Nanobody variants against a DUF559 domain-containing protein

The target is a DUF559 domain-containing protein: MRANRRKNTGPEITLRRALREAGLSGYRLQWKVPGRPDIAYPGRKVAIFVNGCFWHMCPRCNLPLPRSNQDYWIPKLRRNKERDSEKREALEETGWTVITVWECEIRTEIEAVVGRIAHELDGRSKEL

The binder starts as this nanobody, numbered sequentially along the chain: EVQLLESGGGEVQPGGSLRLSCAASGFSISNDLMSWYRQAPGKQREWVSTINREGSLNYAESVKGRFTISRDNAKNTLYLQMSSLRAEDTAVYYCAALFMRRLPGGTGYRVASVYWGQGTLVTVKP

Structure prediction before any mutation:
């Protein structure tokens, strides 16, 4: 059943649990802003995208492209990267801070991920 | 009374190097998550690097291979060694600390406090 879902992936659940344990609850899911971030803190205008490393071409993992059917994969992965940039730009134009969190970071550096989110939340002034 | 005081900023030519320091007082940096952030004019603040409590180092892709984060526990000081500097590295650089409390019986933790320094300006000449 989990293999058929596009939302609530294992990394998303892991990150949300870590945020709640850290005392950074109060986020919203499915907040209706450009890009539809996986996790949002609307009062602080912080948007979090949890990106799969393969599908979003993670610069940290540097995963190889598929060896077969590259005519299909290369344009698809390029379009995903373009879409990520469009979402970020749209949000930033309205004053949002955009944090991209990679699934590899959640798996191996969750403490650092939570720390980045905590710092951005603390550093955001109340919106007028 | 926790304070983080950055120093070491200044003007530098492209390709140059600087070492930023962040002197911490009121707590020991050895067991805390310590980070550098920067904010360029007209831009949002951006994460640069983190050294976690266990000593693992993490870098933003834009600085990886050029910047090195480190700490000196005896001096209670965090460092950012910057090399191969570029015009786009011009920013105010901030030291940041995150105090965490480990939850009983688990691998989870609670954020207890978040602190920021006042920043030090780095200007890389065009």

All structures and effects on binding here are computational judgments from a structure prediction model, not measurements.

Trial 1 makes L33→W, R53→P and V111→P in the binder, a large predicted loss. In the starting design, L33 in CDR1 rests against target E111, and R53 in CDR2 forms a salt bridge with it. V111 in CDR3 packs against target A118 and shares a backbone hydrogen bond with target A22. The model cannot place the variant reliably. Proline lacks both a positive charge and a backbone NH, so either proline could break an interaction, but no substitution is isolated.

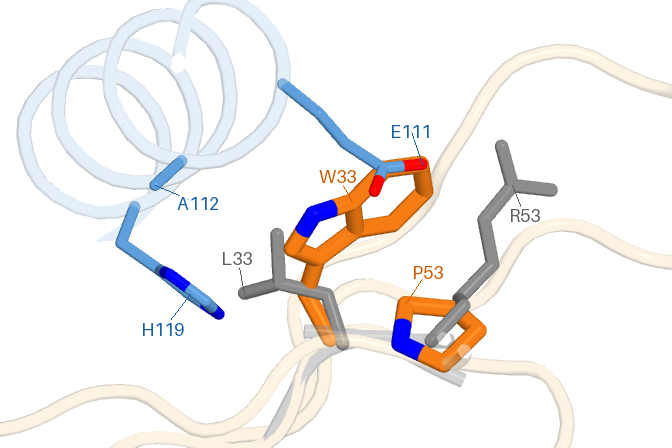
L33→W and R53→P are overlaid on the earlier pose near target E111, A112 and H119, with old side chains gray, new ones orange and target residues blue. Each close-up shows one of several predicted models, with close polar atoms joined by dashes; the discussion ignores those that don't recur across predictions.

Trial 2, N52→K in CDR2, is far less likely to bind, by the model. The asparagine only grazes target E109 and E111, and the lysine variant has no dependable placement. A positive charge might seem to suit these glutamates, but the site may lack room for so long a side chain.

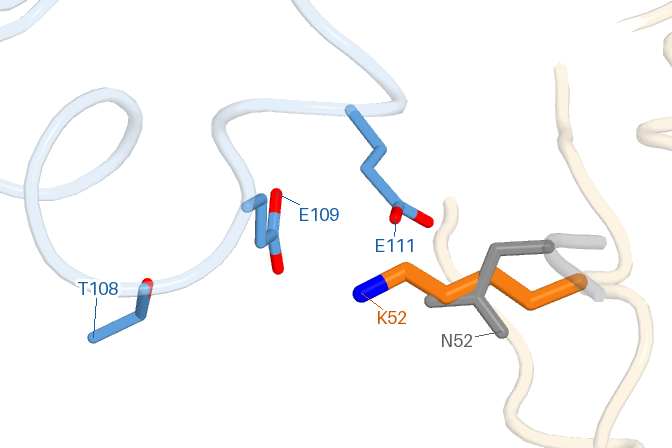
N52→K is shown with target T108, E109 and E111.

Trial 3, L98→A in CDR3, is a large predicted gain and replaces the starting design as the incumbent. Leucine makes marginal contact with target G115, A118 and H119, and alanine still brushes G115 and H119. No new contact explains the gain, though a smaller side chain may let the binder settle more easily against this target helix.

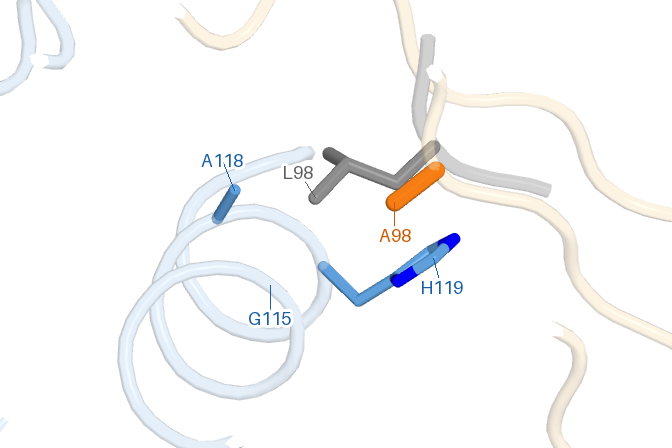
L98→A is shown with target G115, A118 and H119.

Trial 4 combines T50→S, A97→V and V111→A, giving a much poorer predicted binder. In the incumbent, T50 in CDR2 lightly touches target A112, the backbone of A97 in CDR3 hydrogen bonds to target H119, and V111 meets target A22 and A118. The variant's pose is uncertain. Crowding at binder position 97 and reduced packing at 111 are both possible causes.

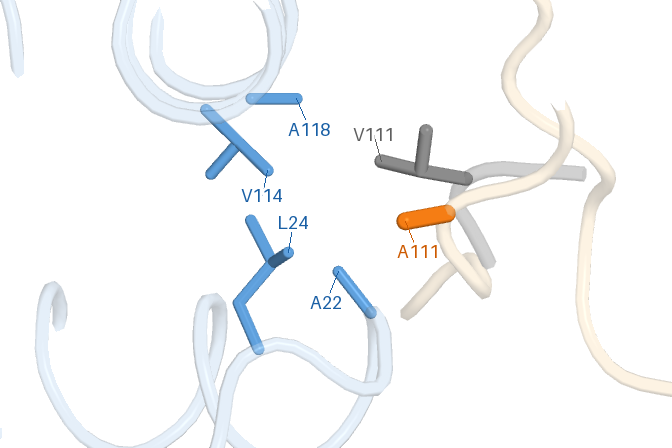
V111→A is shown with target A22, L24, V114 and A118.

Trial 5, with S56→F, N58→H and Y109→D, is predicted to be very harmful. In the incumbent's CDR2, S56 hydrogen bonds to target E109, while N58 lies against that residue and bonds to target R60. Y109 in CDR3 pairs its backbone with target A22 and leans on target E111. No reliable pose emerges. Losing the serine hydroxyl or adding an aspartate near this acidic patch could each contribute.

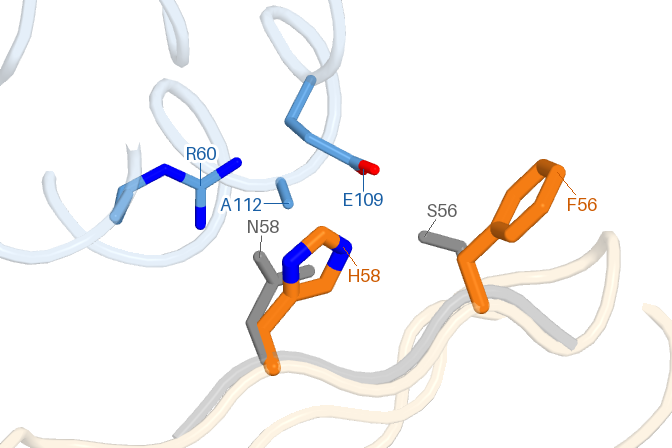
N58→H and S56→F are overlaid on the earlier pose beside target R60, E109 and A112.

Trial 6, N52→T, is predicted to bind more tightly and becomes the incumbent. Where asparagine only skims target E109, threonine packs against target E111 and A112. Binder L33 and M100 also gain contact with target G115. Together with the lysine result, this suggests that a compact side chain fits the start of this helix better than a long one of complementary charge.

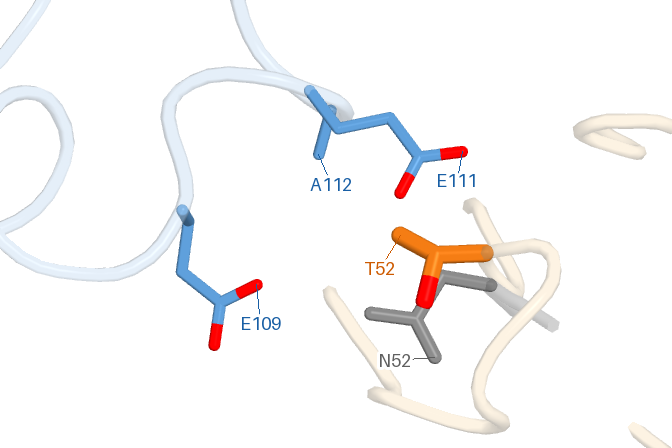
N52→T is shown with target E109, E111 and A112.

Trial 7 puts R110→K, V111→M and V114→Q into CDR3, and predicted binding is much weaker. Lysine retains little of the arginine's contact with target A22. Methionine still meets target A118, but the backbone bond to A22 is gone. Glutamine keeps contact with target H119 and hydrogen bonds to target D122 while losing A118. Elsewhere, binder Y37 gains a bond to H119, but binder L33, Q44 and T52 lose contacts with target G115, W96 and A112, respectively. The new hydrogen bonds apparently cannot offset a poorer overall fit.

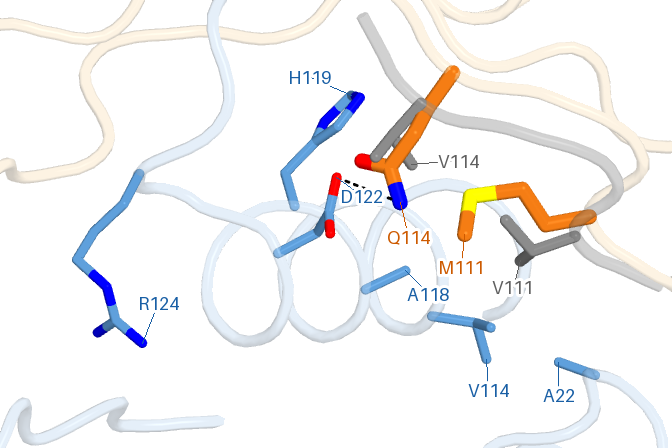
V114→Q and V111→M are shown with target A22, A118, H119 and D122.

Trial 8, S28→T in CDR1, is predicted to be harmless but brings no gain, so the incumbent stays. Neither residue makes lasting contact with the target, which probably explains why an extra methyl group matters so little.

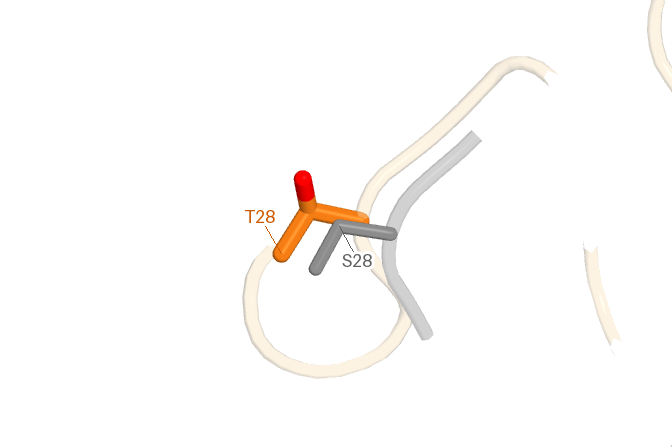
S28→T is shown with no target residue near enough to draw.

Trial 9 makes D32→K, R53→S and A112→L, giving a better predicted binder, and all three pass into the incumbent. At binder position 53, the salt bridge to target E111 gives way to hydrogen bonds from both the serine's backbone and its side chain. A short polar residue may hold that glutamate more snugly. Binder positions 32 in CDR1 and 112 in CDR3 have no consistent target contact before or after, but indirect effects are possible, so serine cannot take sole credit.

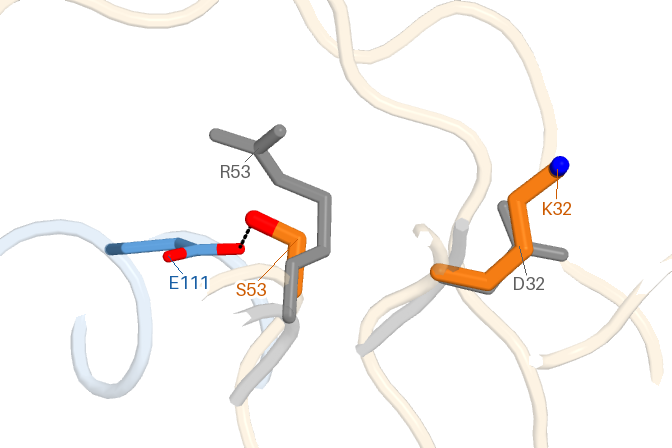
R53→S and D32→K are shown with target E111.

Trial 10 brings S56→Q, A98→Q and V111→W, a large predicted loss. The incumbent's S56 bonds to target E109, its A98 grazes target H119, and its V111 engages target A22 and A118. The model finds no trustworthy arrangement for the variant. All three side chains grow, so crowding is a plausible cause, particularly given the earlier benefit of shrinking binder residue 98.

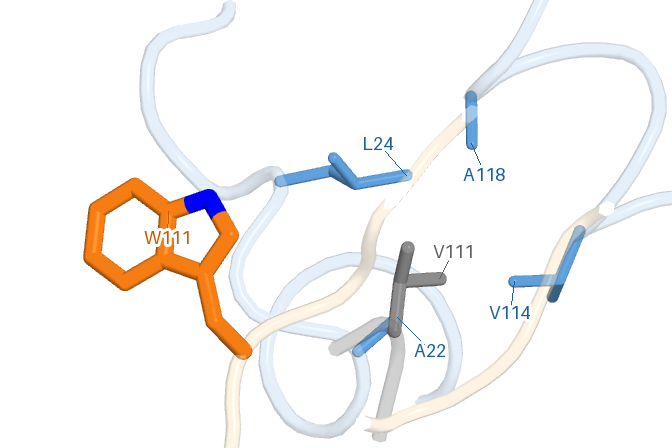
V111→W is overlaid on the earlier pose among target A22, L24, V114 and A118.

Trial 11, with S53→Q, A98→T and Y115→R, is less likely to bind, by the model. Glutamine keeps both hydrogen bonds to target E111 and adds packing, while threonine gains a bond to target H119. Binder residue 115 in CDR3 only brushes H119 in either form. Binder Q44 gains a bond to the backbone of target G95, but binder N58 and M100 lose packing against target E109 and G115, respectively. Those losses may outweigh the additions, though the contacts give no clear answer.

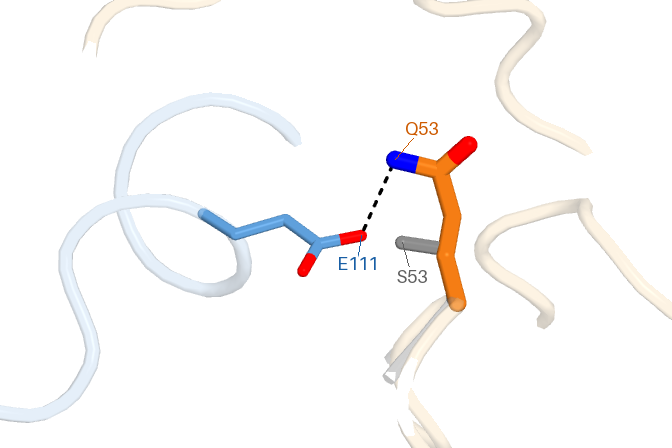
S53→Q is shown with target E111.

Trial 12 combines L33→F, Y109→W and V111→G and is predicted to be strongly harmful. In the incumbent, L33 covers target E111 and G115, Y109 lies against E111, and V111 against target A118. The latter two binder residues also bond to the backbone of target A22. The variant cannot be positioned with confidence. Larger rings may crowd the helix, while glycine removes a packing side chain and may loosen the loop.

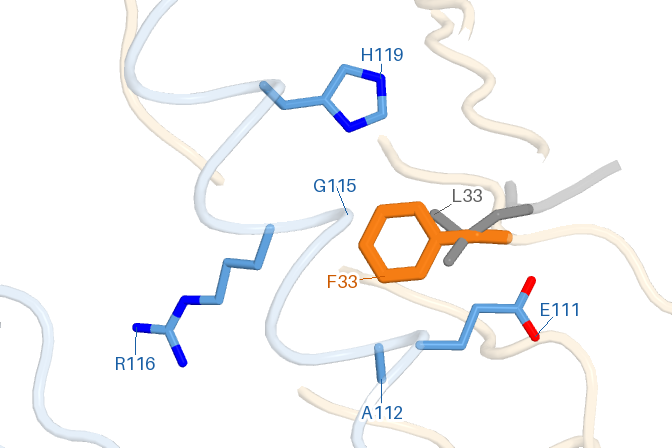
L33→F is shown with target E111, A112, G115, R116 and H119.

Trial 13, S56→R, leaves predicted binding about the same and is not kept. Serine's hydrogen bond to target E109 becomes a salt bridge with added packing. The cost of ordering and desolvating a long, charged side chain may cancel the benefit.

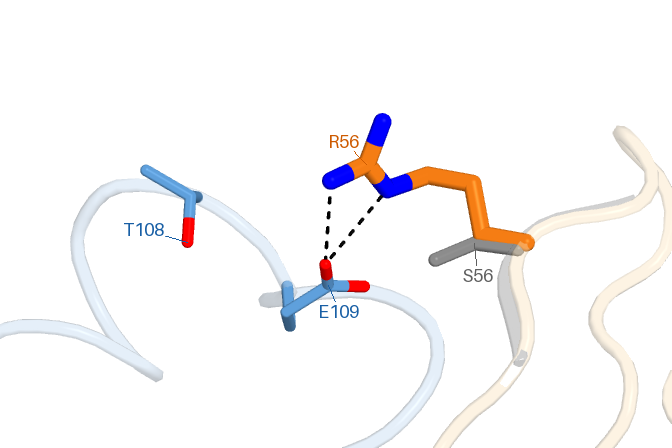
S56→R is shown with target T108 and E109.

Trial 14, M100→V in CDR3, is predicted to be neutral, and the incumbent stays. Methionine lies across target E111, V114 and G115, whereas valine hardly reaches E111. That packing seems to contribute little overall.

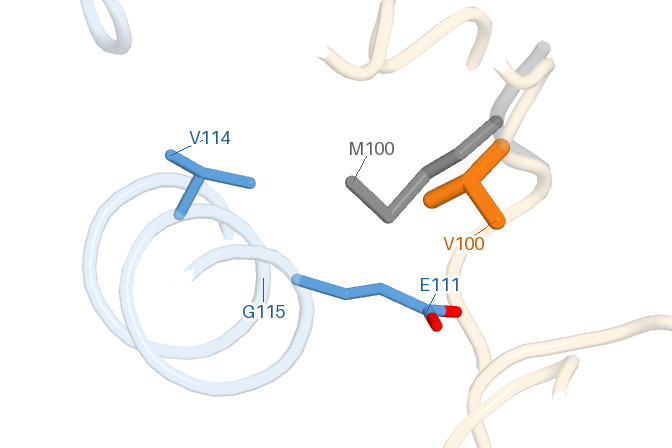
M100→V is shown with target E111, V114 and G115.

Trial 15, K32→F, is neither a predicted gain nor a loss and is not carried forward. Neither side chain holds a target contact, although binder V114 loses its packing against target A118. Lysine itself therefore seems unnecessary here.

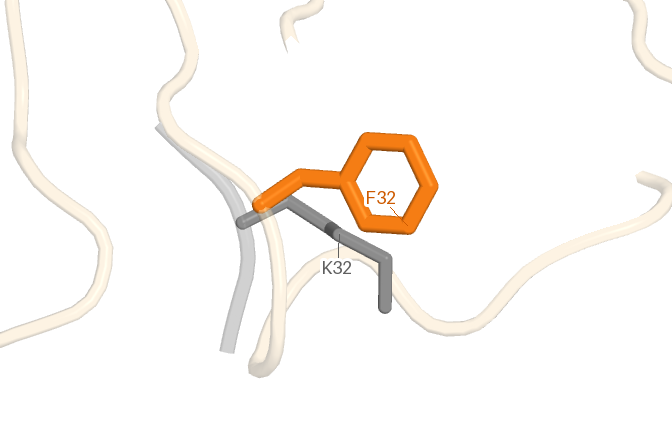
K32→F is shown with no target residue near enough to draw.

The best design overall comes from trial 9, carries D32→K, N52→T, R53→S, L98→A and A112→L, and is a far better predicted binder than the start: EVQLLESGGGEVQPGGSLRLSCAASGFSISNKLMSWYRQAPGKQREWVSTITSEGSLNYAESVKGRFTISRDNAKNTLYLQMSSLRAEDTAVYYCAAAFMRRLPGGTGYRVLSVYWGQGTLVTVKP

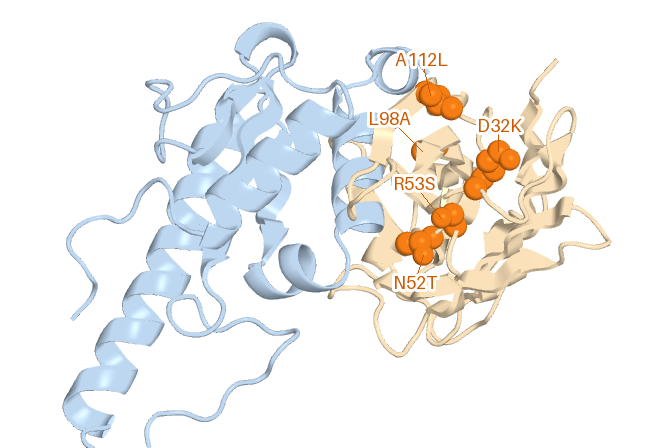
The final complex is shown with the target pale blue, the binder pale orange and side chains that differ from the start as orange spheres.

The predictions favor a binder that fits closely along the target helix containing E111, G115 and H119. The clearest preferences are for small side chains, alanine at binder position 98 and threonine at 52, each supported by a single substitution. Hydrogen bond donors at binder positions 53, 56 and 58 suit target E109 and E111, and extra positive charge in CDR2 brings no predicted advantage.

In the confidently modelled final complex, binder Y109 and V111 hold the backbone of target A22, while binder L33, V111 and V114 supply modest hydrophobic side chains along the helix. The framework also takes part: its Y37 and W116 meet target H119, its W47 meets target R116, its Q44 bonds to target W96 and T97, and its R45 pairs with target E120. Binder positions 28, 32, 56 and 100 tolerate the single substitutions tried.

The predictions argue against lysine at binder position 52 and bulk at 98. They also favor keeping binder V111, since every variant that replaces it is a large predicted loss, although each of those carries other substitutions too.